The binder covered a mostly helical surface of the head-tail connector protein from Methylobacteriaceae, a patch rich in hydrophobic side chains with a few polar and acidic ones among them. Every effect on binding described here was computed from a predicted structure of the interface, and neither structures nor outcomes were measured.

Target sequence, possibly one domain of the protein: MPTPLEAFKVHMNIPAEDTADDLALQQKLEVATAWVGNIVGGPVTDTDPAPIHEACRMLAAHLFESREATLIGITAQELPFGVLDLLDPYRAWY

Starting minibinder, 85 residues: SKKDEIREILKELGKEVEDGDDDDSDAVLAELFILFLALLAGLITPEEFKKRAKKKIKKNKKKIKKEKFSTLLEAMFIILQRAFS

Here is the predicted structure of the unmutated complex.
Amino acid sequence: MPTPLEAFKVHMNIPAEDTADDLALQQKLEVATAWVGNIVGGPVTDTDPAPIHEACRMLAAHLFESREATLIGITAQELPFGVLDLLDPYRAWY
Amino acid sequence: SKKDEIREILKELGKEVEDGDDDDSDAVLAELFILFLALLAGLITPEEFKKRAKKKIKKNKKKIKKEKFSTLLEAMFIILQRAFS
Repeated sequence: MPTPLEAFKVHMNIPAEDTADDLALQQKLEVATAWVGNIVGGPVTDTDPAPIHEACRMLAAHLFESREATLIGITAQELPFGVLDLLDPYRAWY
Repeated sequence: SKKDEIREILKELGKEVEDGDDDDSDAVLAELFILFLALLAGLITPEEFKKRAKKKIKKNKKKIKKEKFSTLLEAMFIILQRAFS
């Protein structure tokens, strides 16, 4: 049974042996998962339905790719109003 | 109720999506999910969520794979049920 990070790397199309981004990927997955948990009033766990975990991976992928875009000088101007405010508390992980 | 209002908005959004190309859908879907989380966190109203979600779907109609959107919509309904339980 794959770990959450292993499943996330499959989602990102990153080979298991490519560990260069594992820490960053793990951090974004943890942030996304915690954010969803805070909204629903309890942690997201292994017993949650597959759609919840897929949504968490979609969010984590977006957070990871936004970090990459910022690092290469691309602005977040295309994000909807208010979205950057939701992400600001989590930037300490970046 | 606010839960019922949001549920009806999600049902309406489900009717707006046509099957498109999935090469670009991940970013659009993530942005829709973030907008939904902002709604539940109280940062925007249901009316503002509906307006912005419909605009984003309409602008990206050809980029949204219906199968992936249906999965996200299922997640949104589950999250909504839990948030108001």

The binder presented two helices. Helix 2 lay against target Trp35, Val36, Ile39, Ala55, Met58, Leu59 and His62, while helix 4 covered the region around target Val40, Pro51 and Ile52. Each mutant was made from the working design, the best sequence up to that point, and all swaps were in the binder.

## Mutant 1

In Ile9→Val + Ile34→Leu + Leu43→Glu, only Ile34 had a steady partner, target Leu59. Versus the working design, the mutant was predicted to bind about equally well, and it was not kept. Leu34 rested on target Trp35 and Leu59, Glu43 reached target Pro80, and Val9 made no lasting contact. Leucine probably substituted for isoleucine because it has the same volume and is similarly hydrophobic.

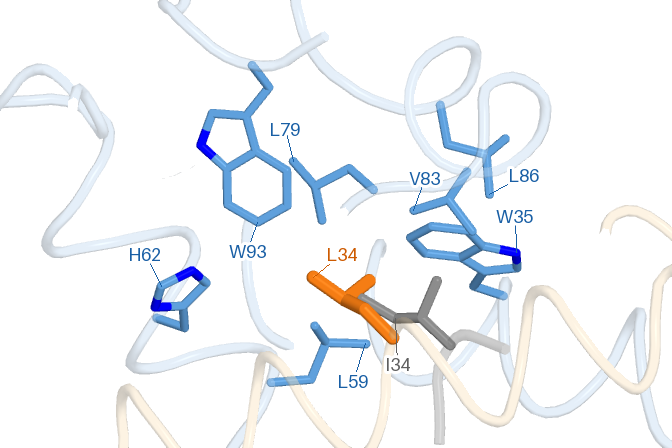
Ile34→Leu, with the old side chain gray, the new one orange, and target residues including Trp35, Leu59 and His62 blue. Each close-up shows one of several predicted models, with close polar atoms joined by dashes; some don't hold up in repeat predictions, and the text doesn't count them.

## Mutant 2

Phe33→Val + Leu37→Glu replaced a ring that sat against target Val36, Ala55 and Leu59, and a leucine that met target Trp35 and Ile39. The computed verdict was strongly detrimental. No reliable binding arrangement emerged. Shrinking the ring and placing a charge against nonpolar groups could each have undermined the interface.

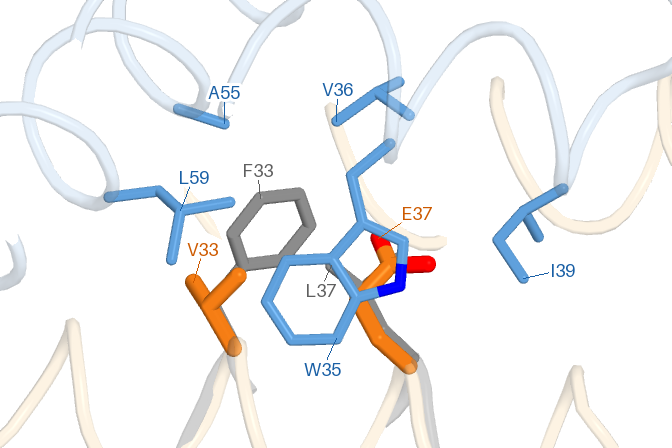
Phe33→Val + Leu37→Glu laid onto the earlier design's pose, with target Trp35, Val36, Ile39, Ala55 and Leu59.

## Mutant 3

Before Leu29→Phe + Ile34→Gly + Ala38→Gly, Leu29 touched target Met58, Ile34 touched target Leu59, and Ala38 had no steady partner. Predicted binding showed a large regression from the working design. The binder could not be placed with confidence. Glycine offers no side chain for packing and tends to destabilize helices, a plausible cause, although the new ring may also have contributed.

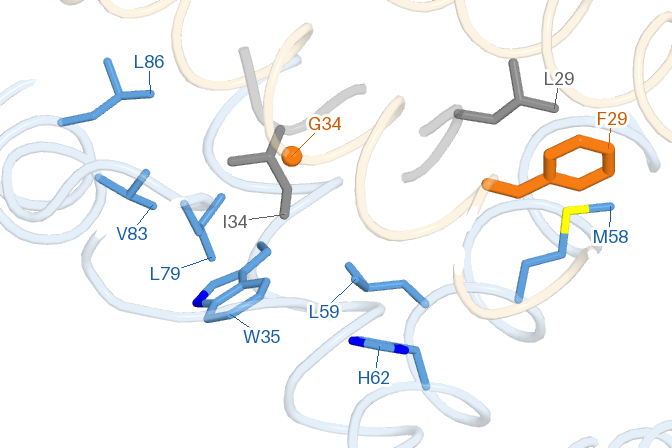
Leu29→Phe + Ile34→Gly near target Trp35, Met58 and Leu59.

## Mutant 4

Ala27→Ile + Ile34→Leu + Leu72→Met changed an alanine that grazed target His62, along with the residues resting on target Leu59 and Met58, respectively. Against the working design, it was expected to bind far worse. Its position on the target was uncertain. Because Leu34 had been tolerated in mutant 1, suspicion fell on the bulkier Ile27 or the more flexible Met72.

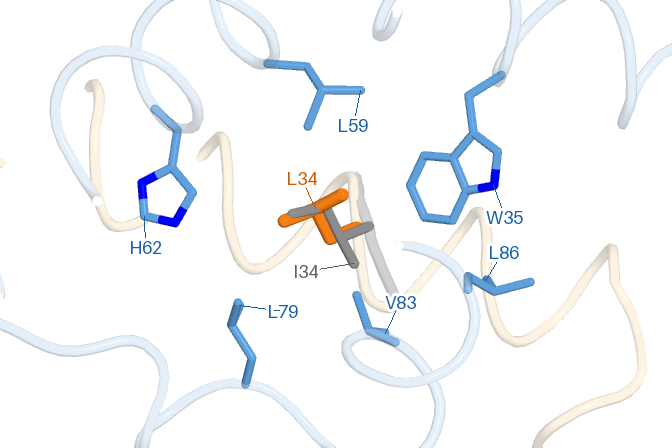
Ile34→Leu beside target Trp35, Leu59 and His62.

## Mutant 5

In Ala27→Asn + Leu35→Ile + Thr71→Val, the alanine had only brushed target His62, the leucine had no steady contact, and the threonine lay on target Pro51 and Glu54. The prediction was beneficial, and this mutant became the working design.

Asn27 hydrogen-bonded to target His62, and both Ile35 and its neighbor Ile34 reached target Leu79. Val71 kept the threonine's partners while replacing a hydroxyl with a methyl group, which may have better suited the nonpolar proline ring. No single swap could be credited.

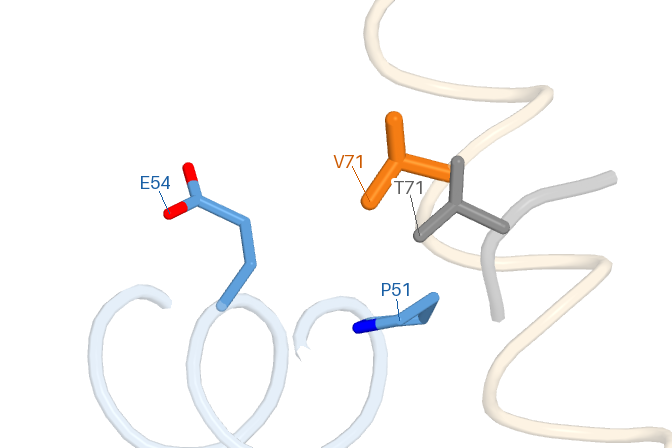
Thr71→Val against target Pro51 and Glu54.

## Mutant 6

Ala41→Asn + Val71→Asn altered an alanine in marginal contact with target Ile39 and Leu86, and the valine on target Pro51 and Glu54. Modelled binding fell far below that of the working design. Asn41 leaned on target Ile39, while Asn71 hydrogen-bonded to target Glu54 but no longer packed against Pro51. An amide must shed water to enter an interface, and the new bond may not have repaid that cost and the lost packing.

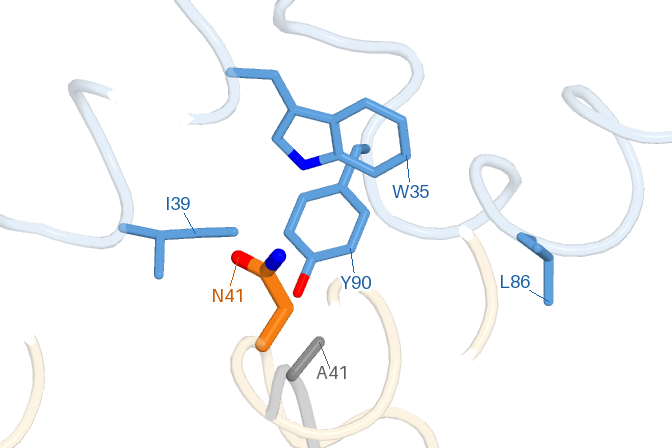
Ala41→Asn with target Trp35, Ile39, Leu86 and Tyr90.

## Mutant 7

Ala41→Gln + Ala83→Lys lengthened two residues that scarcely reached target Ile39, the first also skimming target Leu86. Versus the working design, the mutant was predicted to bind better, and both swaps were carried forward.

Gln41 hydrogen-bonded to target Trp35, Lys83 bonded to the backbone of target Ile39, and both packed against that isoleucine. Binder Ile79 gained target Val36, while binder Ile34 lost target Leu79. Long polar side chains can lay their methylene groups on a hydrophobic surface while their tips form hydrogen bonds, which probably helped at one or both positions.

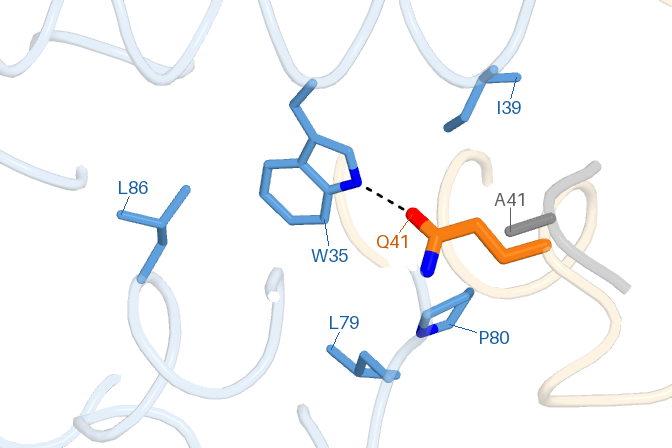
Ala41→Gln near target Trp35, Ile39 and Leu86.

## Mutant 8

Leu29→Trp + Ile34→Asn replaced the leucine on target Met58 and an isoleucine that now touched target Trp35, Leu59 and Tyr90. The calculation judged the pair severely detrimental. It yielded no dependable complex. Asparagine was probably too polar for that hydrophobic cluster, and tryptophan may have been too large for position 29.

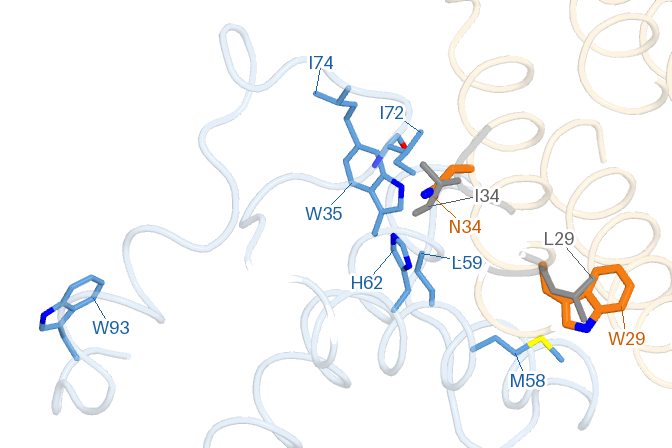
Leu29→Trp + Ile34→Asn with target Trp35, Met58 and Leu59.

## Mutant 9

Phe33→Tyr + Arg52→Gln changed the ring among target Val36, Ala55 and Leu59, and a helix 3 arginine lying on target Trp93 and Tyr94. The predicted result was a large step back from the working design.

Tyr33 kept the ring's partners, but Gln52 made no steady contact. Binder Asn27 lost its bond to target His62, and binder Leu29 and Ala75 parted from target Met58 and Ile52, respectively. Either a hydroxyl in nonpolar surroundings or the loss of arginine's contact with aromatic rings could have been responsible.

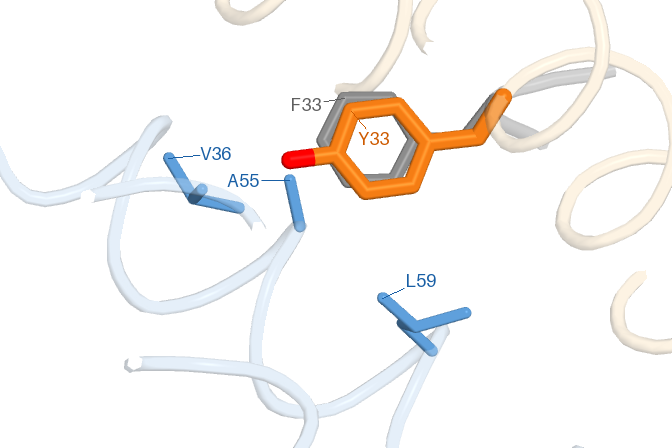
Phe33→Tyr among target Val36, Ala55 and Leu59.

## Mutant 10

In Leu37→His + Ala75→Val, the leucine had met target Trp35 and Ile39, and the alanine target Pro51 and Ile52. Compared with the working design, the mutant was modelled as binding far worse. No trustworthy pose was found. Histidine is more polar than leucine, and branched valine may have crowded a site where a methyl group already reached the target.

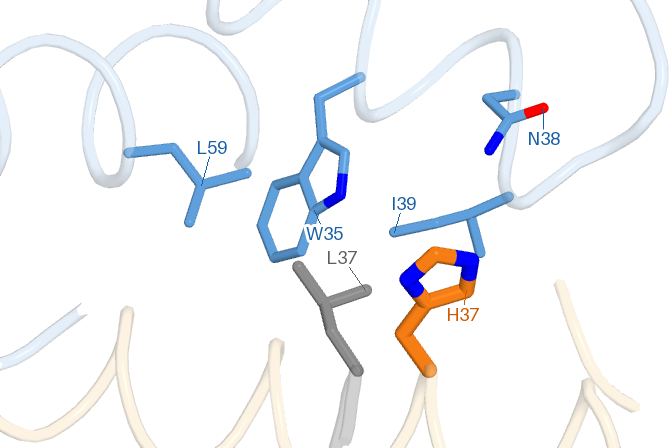
Leu37→His beside target Trp35, Asn38, Ile39 and Leu59.

## Mutant 11

Asn27→Asp + Phe36→Leu replaced an amide that by now hydrogen-bonded to target His62 and Glu65, and a ring without a steady target partner. The computed verdict was detrimental. Leu36 likewise stayed out of contact, while Asp27 put a negative charge near target Glu65. Repulsion was the likeliest cause, although the swap at 36 could have affected the binder's own packing.

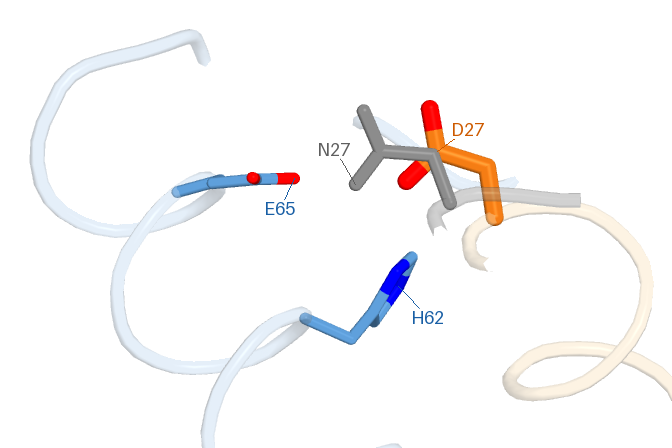
Asn27→Asp with target His62 and Glu65.

## Mutant 12

Before Leu72→His + Ala75→Leu, Leu72 lightly touched target Ala55 and Met58, and Ala75 sat against target Pro51 and Ile52. Predicted binding regressed sharply from the working design. The binder had no well-defined placement. As in mutant 10, a larger residue at 75 may have held helix 4 off the target, though the polar His72 was another candidate.

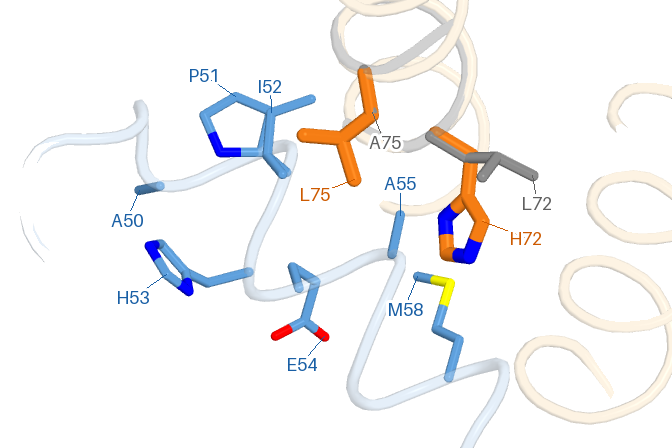
Leu72→His + Ala75→Leu laid onto the earlier design's pose, with target Pro51, Ile52, Ala55 and Met58.

## Mutant 13

Ile34→Phe + Gln41→Leu changed the isoleucine on target Trp35, Leu59 and Tyr90, and the glutamine that bonded to target Trp35 and rested on Ile39. Versus the working design, binding was expected to be much weaker.

Phe34 exchanged target Tyr90 for His62, and Leu41 kept target Ile39 without the hydrogen bond. Binder Glu31 and Lys83 lost packing contacts, although binder Arg82 gained bonds to the backbone of target Gly42 and Pro43. The larger ring, the missing amide or both may have spoiled the fit.

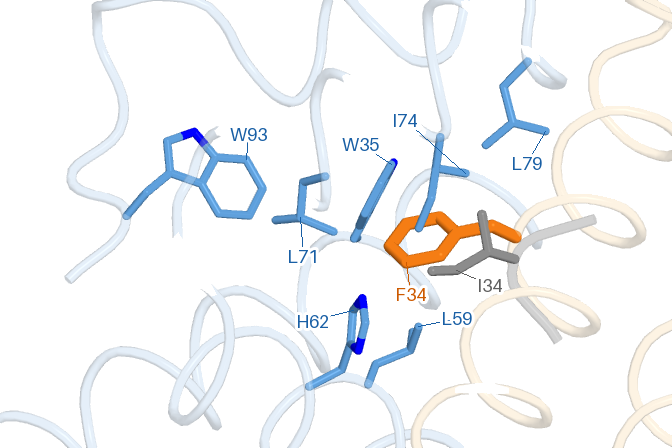
Ile34→Phe near target Trp35, Leu59 and His62.

## Mutant 14

Ala30→Tyr + Glu31→Trp put aromatic rings in place of two residues lying against target His62. The prediction was strongly detrimental. Tyr30 touched target Leu59, His62 and Leu87, but Trp31 found no steady partner and the binder shifted. Despite new contacts by binder Phe33 and Arg82, its Asn27, Leu29 and Ile34 lost their links to target His62, Met58 and Leu59, respectively. The added bulk probably displaced helix 2.

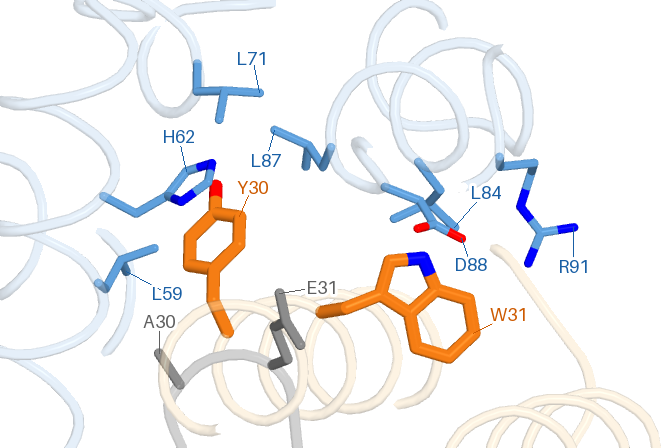
Ala30→Tyr + Glu31→Trp with target Leu59, His62 and Leu87.

## Mutant 15

Asn27→Ser + Leu43→Phe shortened the residue bonded to target His62 and Glu65 and enlarged a loop residue with no steady contact. Computed binding was essentially unchanged, so the working design stayed. Ser27 only grazed target His62, and Phe43 only brushed target Pro80. Unless the swaps offset each other, the hydrogen bonds of Asn27 seemed to contribute little.

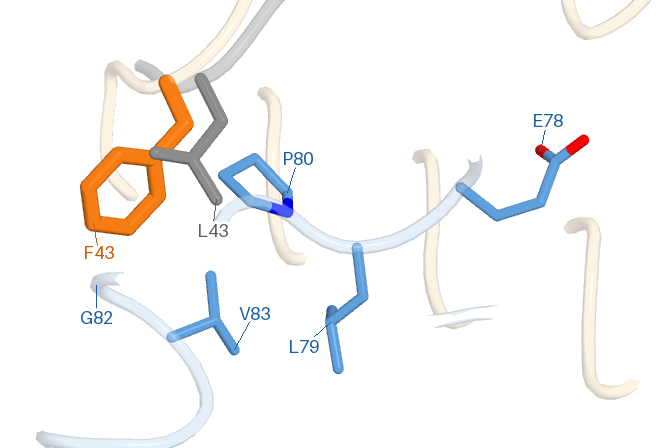
Leu43→Phe beside target Glu78, Leu79 and Pro80.

## Mutant 16

In Asn27→Tyr + Ala30→Thr + Arg52→Val, the asparagine had bonded to target His62 and Glu65, the alanine touched target His62, and the arginine lay on target Trp93 and Tyr94. Against the working design, the mutant was predicted to bind far worse.

Tyr27 bonded instead to the backbone of target Gly73, Thr30 met target Leu59 and His62, and Val52 merely skimmed target Glu78. Binder Glu31 and Ala75 also lost contacts. Crowding near target His62 and, as in mutant 9, removal of the arginine were both plausible causes.

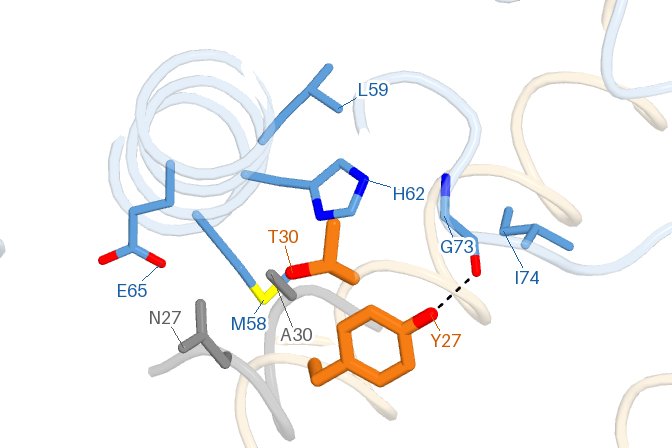
Asn27→Tyr + Ala30→Thr with target Leu59, His62, Glu65 and Gly73.

## Mutant 17

Phe33→Val + Leu43→Phe + Ile78→Val changed the ring on target Val36, Ala55 and Leu59, the unengaged loop leucine, and an isoleucine on target Pro49, Pro51 and Ile52. The modelled effect was severely detrimental.

The binder shifted, Val33 had no steady partner, Val78 lost target Pro51, and Phe43 met target Phe81. Binder Arg82 gained bonds to the target backbone, but binder Glu31, Val71 and Ala75 lost packing. Since Phe43 had been tolerated in mutant 15, one or both of the smaller valines probably caused the decline.

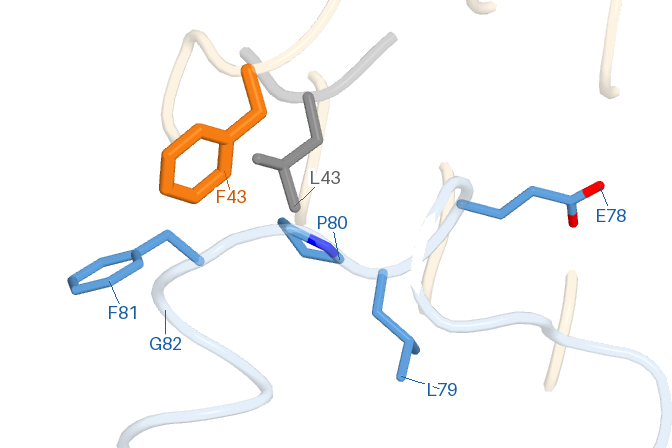
Leu43→Phe near target Leu79, Pro80 and Phe81.

## Mutant 18

Phe33→Tyr + Arg82→His altered the ring on target Val36, Ala55 and Leu59, and an arginine that lay on target Val40 and formed a salt bridge with target Asp48. Predicted binding was a large regression from the working design. No convincing complex emerged. Histidine, shorter and mostly neutral, was unlikely to preserve the salt bridge, and the recurrence of Tyr33 from mutant 9 cast further suspicion on its hydroxyl.

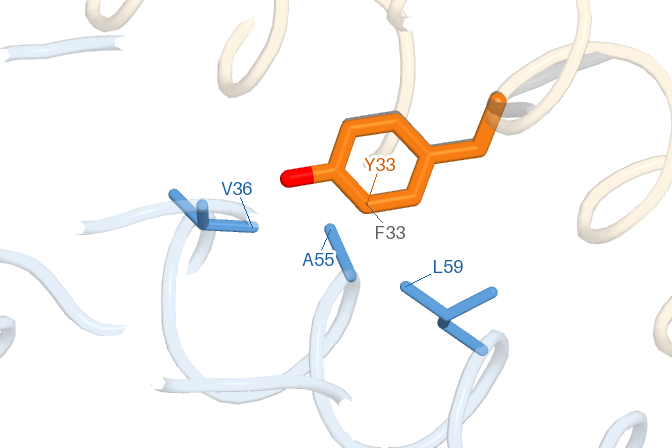
Phe33→Tyr laid onto the earlier design's pose, with target Val36, Ala55 and Leu59.

## The resulting design

The best design overall was mutant 7, which carried Ala27→Asn + Leu35→Ile + Ala41→Gln + Thr71→Val + Ala83→Lys and was predicted to bind far better than the start, with a confidently modelled interface.

Final sequence: SKKDEIREILKELGKEVEDGDDDDSDNVLAELFIIFLALLQGLITPEEFKKRAKKKIKKNKKKIKKEKFSVLLEAMFIILQRKFS

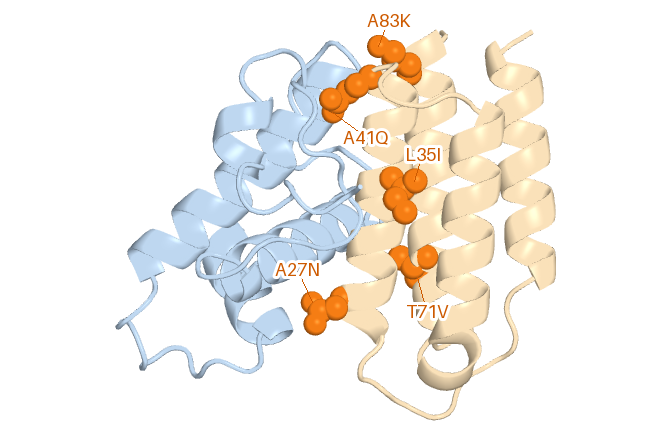
The whole final complex, with the target pale blue, the binder pale orange, and side chains that differ from the start as orange spheres.

Because swaps always came in groups, preferences at single positions remained inferences. The predictions favored a closely fitted hydrophobic center on helix 2: phenylalanine at 33 against target Val36, Ala55 and Leu59, with medium-sized aliphatic residues at binder positions 29, 34 and 37. On helix 4, they favored Val71, Ile78 and Ile79 over the patch around target Pro51 and Ile52. Alanine suited positions 30 and 75, where room appeared limited.

Around this center, the favored design had long polar side chains that also packed: Gln41 at target Trp35, Lys83 at target Ile39, Arg82 at target Val40 and Asp48, and Arg52 at target Trp93 and Tyr94. Binder position 27 accepted a small neutral polar residue, and loop position 43 tolerated varied chemistry. The predictions disfavored mutants that shrank the central side chains or made them polar, added bulk at 27, 29, 30, 34 or 75, put glycine in helix 2, or brought a negative charge near target Glu65.